Substitutions in an antibody Fv against a nucleoid-associated protein

The target is the bacterial nucleoid-associated protein SAMN00768000_1079: MGFNANNMQKMMKQVQKMQQDMARVQEELQHEMVEVETGGVVKAVFNGHGEIQSITIQPEAVDPSDVEMLQDLILAAVREGQKKSQELASSRLNDVTKGMNLPNIPGLM

The starting Fv, numbered sequentially along each chain: VH: QITLKESGPTLVKPTQTLTLTCTVSGFSLDDDRVHWIRQPPGKALEWLGVISSKKTYRYNAAFMSRLTITKDNSKNQVVLTMNNMDPVDTATYYCARSEDPDDQFEYWGQGTLVTVSS VL: DIQMTQSPSSLSASVGDRVTITCKASQDIGFWLAWYQQKPGKAPKLLIYDTEFNITGVPDRFSGSGYGTDFTFTISSLQPEDIATYFCQQDFSRRLTFGQGTKLEIK

Predicted structure:
Amino acid sequence: MGFNANNMQKMMKQVQKMQQDMARVQEELQHEMVEVETGGVVKAVFNGHGEIQSITIQPEAVDPSDVEMLQDLILAAVREGQKKSQELASSRLNDVTKGMNLPNIPGLM
Amino acid sequence: QITLKESGPTLVKPTQTLTLTCTVSGFSLDDDRVHWIRQPPGKALEWLGVISSKKTYRYNAAFMSRLTITKDNSKNQVVLTMNNMDPVDTATYYCARSEDPDDQFEYWGQGTLVTVSS
Amino acid sequence: DIQMTQSPSSLSASVGDRVTITCKASQDIGFWLAWYQQKPGKAPKLLIYDTEFNITGVPDRFSGSGYGTDFTFTISSLQPEDIATYFCQQDFSRRLTFGQGTKLEIK
């Protein structure tokens, strides 16, 4: 039956397009920035791959007699930034797979 | 009717901060993104950046240290702020709309020439 | 960032000629490439998106082709109103870059 060859070719083109869309999303996430701030004094910026890009600390947050407070503020900013970055990435990948009406292929989703 | 219009000063002195406002109509800033793009006289277009509907942004690396883009959806405005202007920043500044998910620009403002000179 | 290099930087042709402009990307950008026309003192006008699709109202004499790193823009029969500078633009990386432009003149 020659019909199975045509169906296979259509599926291969759909997989190729999905791979191209996913590659583009990965490139987009590399350069899209998410800002978080804790205590009004610590700001962290992450890209969509969960990579920290910068930390900005206001001078009034720096108290040599209370280093633990500064550590807690930084840790909170880093944790929140990683979380927001993961949410952004998941949302963008879900949009690609949902819009393409893909079969359930392990490892692609 | 989709429109974009840039407004702000046309002459800025070196070291001053430039603020340009893009006022839009005919679409929602919740759905579509507005980019800032400039063109120095006789030169190629340079993309500056965009702010997304989720308080995320992308800026051209060459300008990240002095560039901020903000928006006010209730006023239909997207604002470019660019610190420490230099004569090499003399250019026509455009705002342009893209539709999710792609950044292709069917709709542009008329552009505003900003001259940076003593 | 992804560099977009156009060739030629300028060209002169007669009405009715076939004109070809190329654009090369410094890395694989798939089909995420657009072509613009810009006349002096005006904002760019989008002609072609996603490599090959004409915007509504753009004449069929304008066409695009390519994939990956090598792209071609063609005017099948040059008209007097086609005097302009033409640019390619990639939106694969989402930190957008434009070609340096090709200035097209009529002999």
């Amino acid at each position: 039956m020659g019909f199975n060859a045509n169906n296979m070719q259509k599926m291969m083109k759909q997989v190729q397009k999905m791979q191209q869309d996913m590659a583009r999303v990965q490139e987009e996430l590399q350069h899209e920035m998410v800002e978080v701030e804790t205590g009004g004094v610590v700001k962290a910026v992450f890209n969509g791959h969960g990579e920290i890009q910068s930390i900005t600390i206001q001078p009034e947050a720096v108290d040599p007699s209370d280093v633990e407070m500064l550590q807690d503020l930084i840790l909170a900013a880093v944790r929140e930034g990683q979380k927001k970055s993961q949410e952004l990435a998941s949302s963008r990948l879900n949009d690609v797979t949902k819009g393409m009406n893909l079969p359930n292929i392990p490892g692609l989703m | 009717q989709i429109t974009l219009k840039e407004s702000g000063p046309t002459l800025v002195k070196p070291t001053q901060t430039l603020t340009l406002t893009c006022t839009v109509s005919g679409f929602s800033l919740d759905d579509d993104r507005v980019h800032w793009i400039r063109q120095p006289p006789g030169k190629a277009l340079e993309w500056l950046g965009v702010i997304s509907s989720k308080k995320t942004y992308r800026y051209n690396a060459a300008f990240m240290s002095r560039l901020t883009i903000t928006k006010d959806n209730s006023k239909n405005q997207v604002v470019l702020t660019m610190n420490n202007m230099d004569p090499v920043d003399t250019a026509t500044y455009y705002c342009a709309r893209s539709e999710d998910p792609d950044d292709q620009f069917e709709y542009w403002g008329q552009g505003t020439l900003v001259t940076v000179s003593s | 960032d992804i560099q977009m290099t156009q060739s030629p930087s300028s060209l002169s042709a007669s009405v009715g000629d076939r004109v070809t402009i190329t654009c090369k990307a410094s890395q694989d950008i798939g089909f995420w490439l657009a072509w613009y026309q810009q006349k002096p003192g005006k904002a760019p006008k989008l002609l072609i998106y996603d490599t090959e699709f004409n915007i509504t109202g753009v004449p069929d004499r304008f066409s695009g082709s390519g994939y990956g790193t090598d792209f071609t823009f063609t005017i099948s029969s040059l008209q007097p109103e086609d005097i302009a500078t033409y640019f390619c633009q990639q939106d694969f990386s989402r930190r957008l870059t434009f070609g340096q432009g090709t200035k097209l003149e009529i002999k």

All structures and outcomes here are computed predictions, and none is confirmed by experiment.

1. What does heavy-chain D102T do to the starting design? Prediction: The substitution is neutral. Heavy-chain Asp102, in CDR-H3, forms a salt bridge with Arg24 on a target helix, whereas threonine only grazes it. Heavy-chain Arg58 gains a salt bridge to target Glu32, which may compensate. The starting sequence remains the working design.

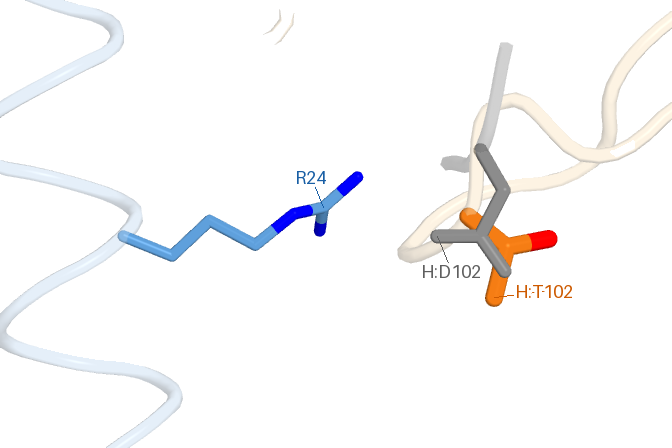
Heavy-chain D102T beside target Arg24, with the old side chain gray, the new one orange and the target blue. In every panel, a dashed line is a polar contact in that particular model; a bond that most other predictions lack is treated as absent in the text.

2. How does light-chain R94E fare? Prediction: It underperforms in silico and is dropped. Light-chain Arg94, in CDR-L3, rests against target Arg24 and Glu28 despite sharing the former's charge. The mutant has no reliably modelled position on the target. Reversing the charge may simply exchange repulsion from Arg24 for repulsion from Glu28.

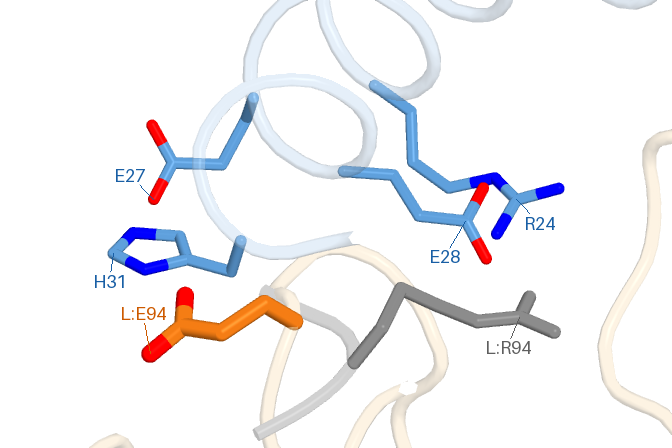
Light-chain R94E with target Arg24, Glu27, Glu28 and His31.

3. What follows from light-chain W32F+D91H? Prediction: The modelled interface deteriorates, so neither is kept. Light-chain Trp32, in CDR-L1, covers target Gln20, Asp21 and Arg24, while light-chain Asp91, in CDR-L3, holds Arg24 through a salt bridge and a backbone hydrogen bond. The mutant's contacts are uncertain. The smaller ring, the lost negative charge or both could be responsible.

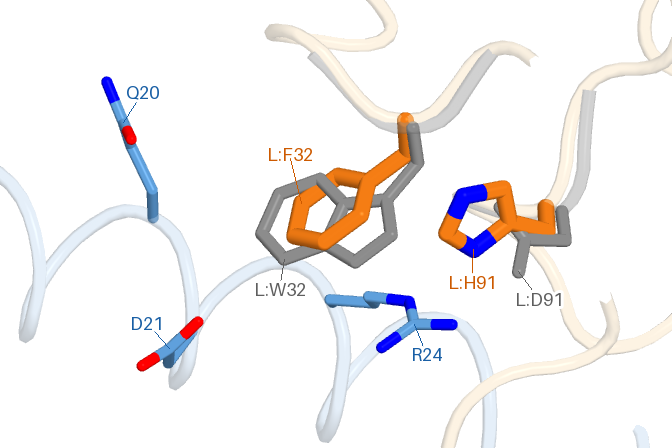
Light-chain W32F+D91H laid onto the earlier design's pose, with target Gln20, Asp21 and Arg24.

4. What is the effect of light-chain F92Y? Prediction: It is deleterious, and phenylalanine stays. This CDR-L3 ring lies against target Arg24. Tyrosine adds only a hydroxyl, which may be hard to accommodate here, but the mutant is placed too uncertainly to show why.

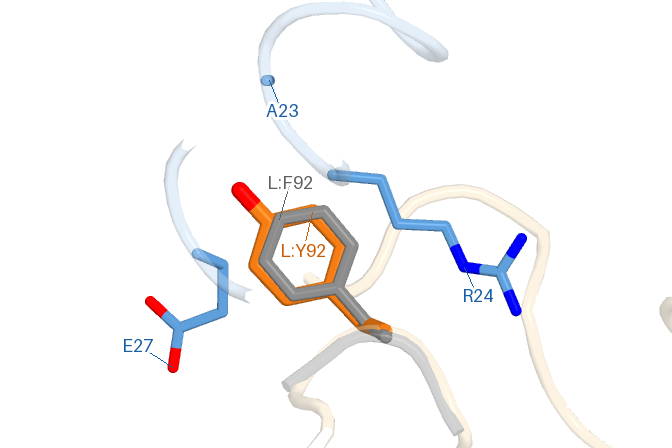
Light-chain F92Y laid onto the earlier design's pose, with target Ala23, Arg24 and Glu27.

5. What happens with light-chain R94Y? Prediction: The modelled interface improves greatly, and this mutant becomes the working design. Light-chain Tyr94 lies against target Glu28 and His31, and the positive charge beside target Arg24 is gone. An uncharged ring plausibly suits this patch of mixed charges better than arginine or glutamate. Heavy-chain Thr56 also reaches target Leu88, and heavy-chain Arg58 meets target His31 as light-chain Arg95 lets go of it.

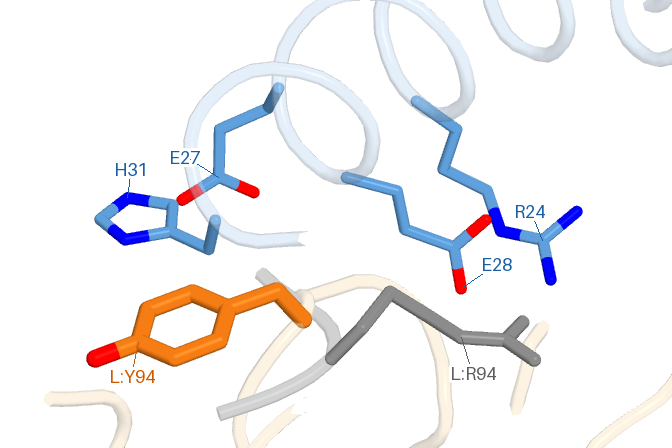
Light-chain R94Y with target Arg24, Glu27, Glu28 and His31.

6. What does heavy-chain D102T do in this background? Prediction: It is again neutral and is not adopted. Aspartate and threonine now both make only marginal contact with target Arg24, so little seems at stake. Heavy-chain Pro101 gains a backbone hydrogen bond to that arginine, while light-chain Trp32 loses contact with target Gln20.

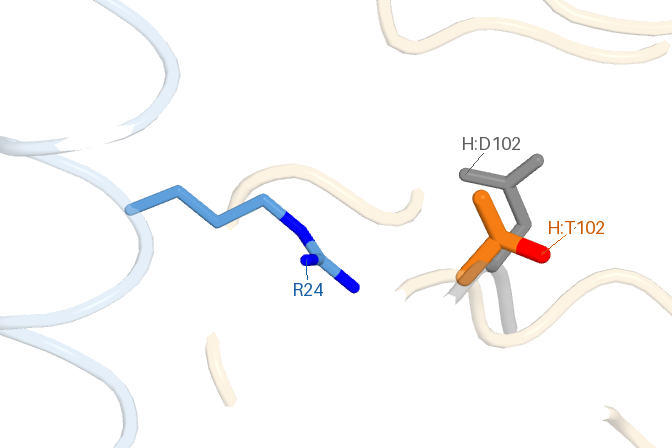
Heavy-chain D102T next to target Arg24.

7. How does light-chain W32E+Y94H compare? Prediction: The pair is neutral, leaving the working design unchanged. Light-chain Glu32 trades tryptophan's broad packing for a salt bridge with target Arg24, but sits near the like-charged target Asp21. Light-chain His94 keeps tyrosine's contacts with target Glu28 and His31 and adds hydrogen bonds to Glu27. Elsewhere, heavy-chain Asp100 gains a salt bridge to target Arg92, and light-chain Tyr67 loses its hydrogen bond to target Gln20. Such gains and losses may cancel.

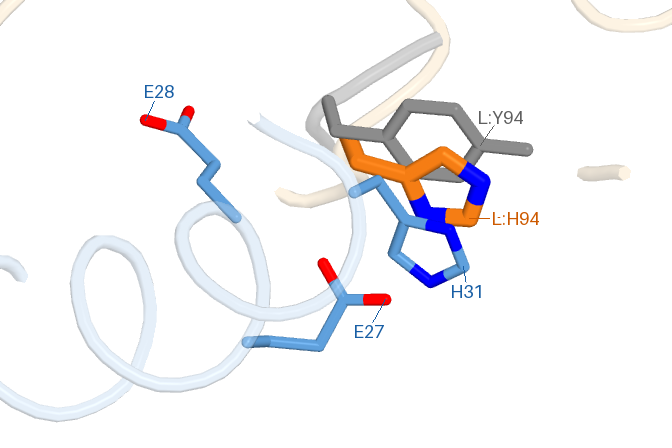
Light-chain Y94H with target Glu27, Glu28 and His31.

8. What comes of light-chain D91I+Y94L? Prediction: It is strongly deleterious and is discarded. In the working design, light-chain Asp91 makes a backbone hydrogen bond with target Arg24, and light-chain Tyr94 leans on target Glu28 and His31. No dependable arrangement emerges for the mutant. Aliphatic side chains may suit this polar helix poorly, though their separate effects are unknown.

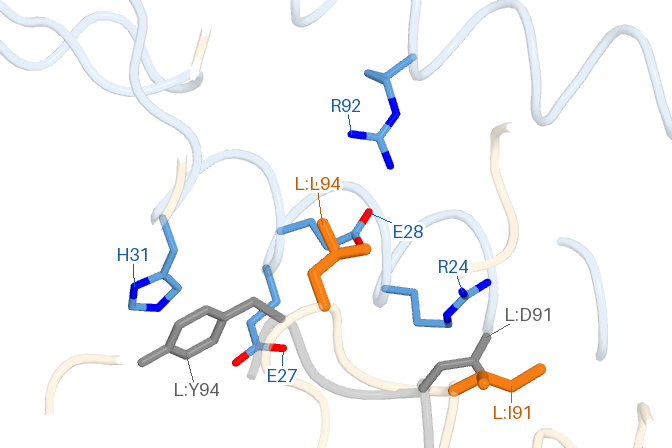
Light-chain D91I+Y94L laid onto the earlier design's pose, with target Arg24, Glu27, Glu28, His31 and Arg92.

9. What about heavy-chain Y57L + light-chain G30A? Prediction: The mutant underperforms badly in silico and is set aside. Heavy-chain Tyr57, in CDR-H2, pairs backbone to backbone with Met33 on a target strand and also packs against it. Light-chain Gly30, in CDR-L1, has no persistent target contact. The mutant's placement is unresolved, so lost ring packing and an altered loop shape both remain possible causes.

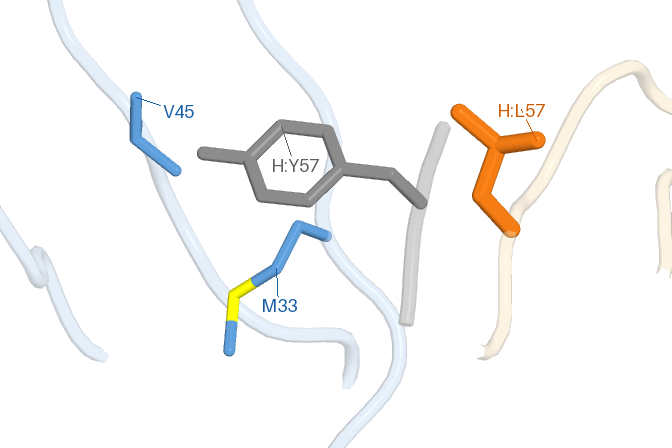
Heavy-chain Y57L with target Met33 and Val45.

10. How does heavy-chain T56S+P101S fare? Prediction: The pair is beneficial, and both join the working design. In CDR-H2, Ser56 keeps threonine's hydrogen bond to target Glu32 and its packing against Glu32 and Leu88, but loses target Val34. In CDR-H3, Ser101 makes a backbone hydrogen bond to target Arg24, which proline only brushed. Heavy-chain Arg58 stops packing against target Glu32. Removing proline may let the loop settle better, but neither substitution is tested alone.

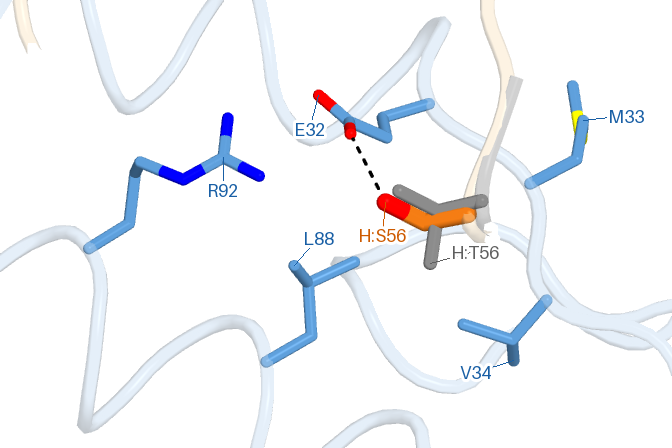
Heavy-chain T56S with target Glu32, Met33, Val34, Leu88 and Arg92.

11. What results from light-chain W32D+Y94L? Prediction: The modelled interface deteriorates sharply, and the working design stands. The mutant removes two rings from the target helix, one spanning Gln20, Asp21 and Arg24 and the other beside His31. Its own contacts cannot be assigned with confidence, but the smaller side chains probably cover less of that surface.

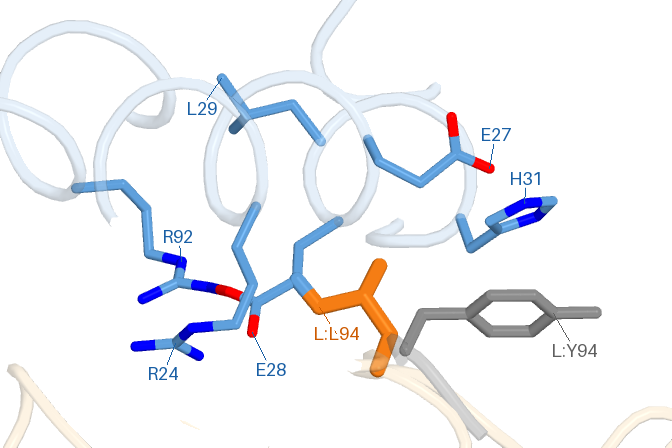
Light-chain Y94L with target Arg24, Glu27, Glu28, Leu29, His31 and Arg92.

12. What does heavy-chain Y57R change? Prediction: It is deleterious and is not carried forward. Arginine preserves the backbone hydrogen bond to target Met33 but loses tyrosine's packing there, suggesting that the side chain matters as well as the backbone pairing. A salt bridge between light-chain Asp50 and target Lys17 also disappears.

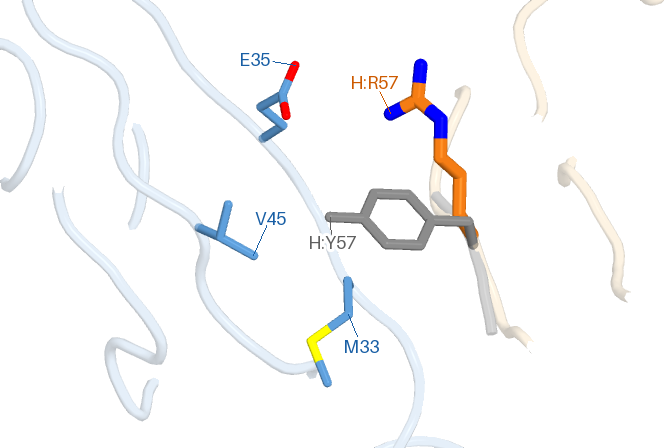
Heavy-chain Y57R with target Met33, Glu35 and Val45.

13. What is the effect of heavy-chain D32Y? Prediction: It outperforms the working design in silico and replaces it. Neither residue at this CDR-H1 position touches the target consistently, so direct contacts do not explain the gain. The effect may be indirect: heavy-chain Asp102 gains a salt bridge with target Arg24 and heavy-chain Arg58 packs against target Glu32 again, although light-chain Asp50 loses its bridge to target Lys17.

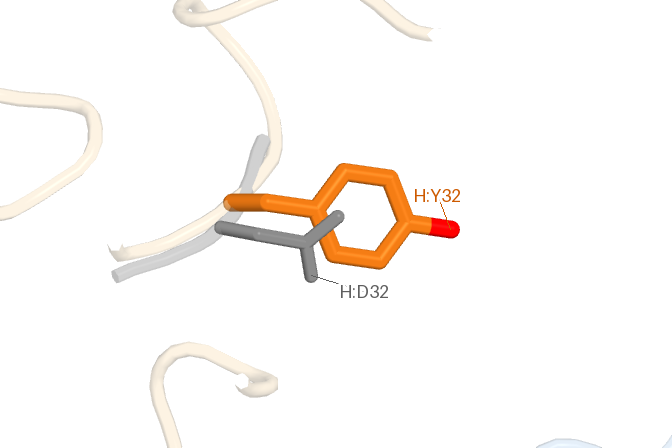
Heavy-chain D32Y, with no target residue close enough to be drawn.

14. How does heavy-chain D100N compare? Prediction: The modelled interface holds steady, and aspartate is retained. Both side chains at this CDR-H3 position only skim target Arg92, so the charge appears to contribute little.

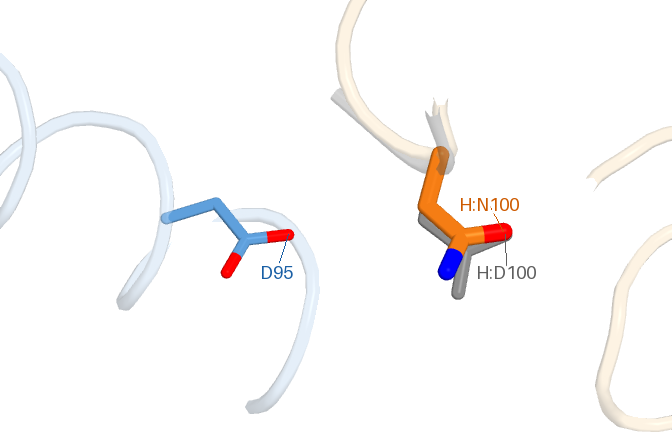
Heavy-chain D100N with target Asp95.

15. What happens with heavy-chain D100N + light-chain W32D? Prediction: The combination is strongly deleterious and is rejected. Heavy-chain Asn100 stays at the fringe of target Arg92 and Asp95. Light-chain Asp32 gives up tryptophan's packing, forms a salt bridge with target Lys17 and lies near the like-charged target Asp21. Light-chain Asp50 and Glu52 gain bridges to target lysines, but light-chain Asp91 loses its hydrogen bond to target Arg24, and heavy-chain Arg58 its bridge to target Glu32. Since D100N alone is neutral, W32D is the likelier cause.

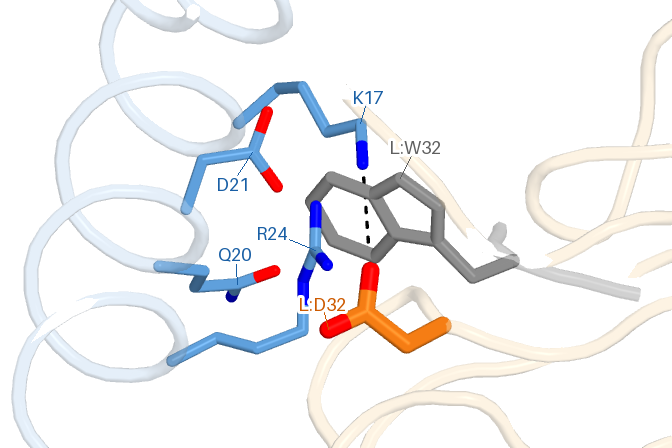
Light-chain W32D with target Lys17, Gln20, Asp21 and Arg24.

The best design overall carries heavy-chain D32Y+T56S+P101S and light-chain R94Y. It far outperforms the start in silico, and its interface is confidently modelled.

Its sequence is: VH: QITLKESGPTLVKPTQTLTLTCTVSGFSLDDYRVHWIRQPPGKALEWLGVISSKKSYRYNAAFMSRLTITKDNSKNQVVLTMNNMDPVDTATYYCARSEDSDDQFEYWGQGTLVTVSS VL: DIQMTQSPSSLSASVGDRVTITCKASQDIGFWLAWYQQKPGKAPKLLIYDTEFNITGVPDRFSGSGYGTDFTFTISSLQPEDIATYFCQQDFSYRLTFGQGTKLEIK

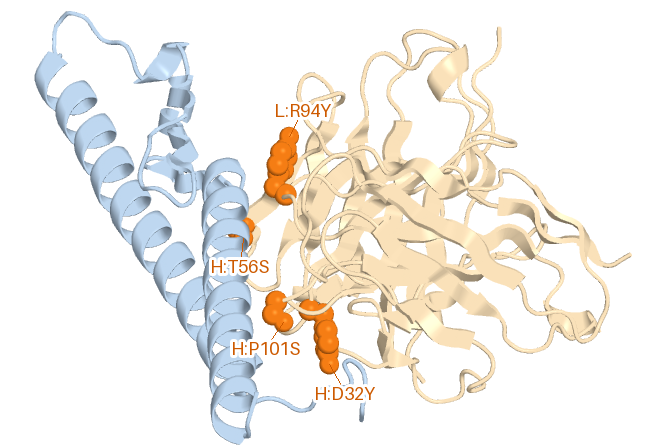
The whole final complex, with the target pale blue, the binder pale orange and the side chains that differ from the start as orange spheres.

The predictions favor a binder that surrounds target Arg24, using light-chain Trp32 and Phe92 for packing and light-chain Asp91 with heavy-chain Ser101 and Asp102 for polar contacts. Threonine is tolerated at heavy-chain 102 in the earlier backgrounds. Farther along the helix, beside target Glu27 and His31, they favor an uncharged ring at light-chain 94, where tyrosine gives the largest predicted gain. In the heavy chain, they favor aromatic Tyr57 against target Met33, positive Arg58 against target Glu28 and Glu32, a small hydroxyl side chain at 56, and tyrosine at 32 despite its lack of steady contact.

The predictions disfavor arginine or glutamate at light-chain 94, tyrosine at light-chain 92, arginine at heavy-chain 57 and probably aspartate at light-chain 32. Mutants that replace light-chain Asp91, or put leucine at light-chain 94 or heavy-chain 57, also underperform, though these changes are seen only in combinations.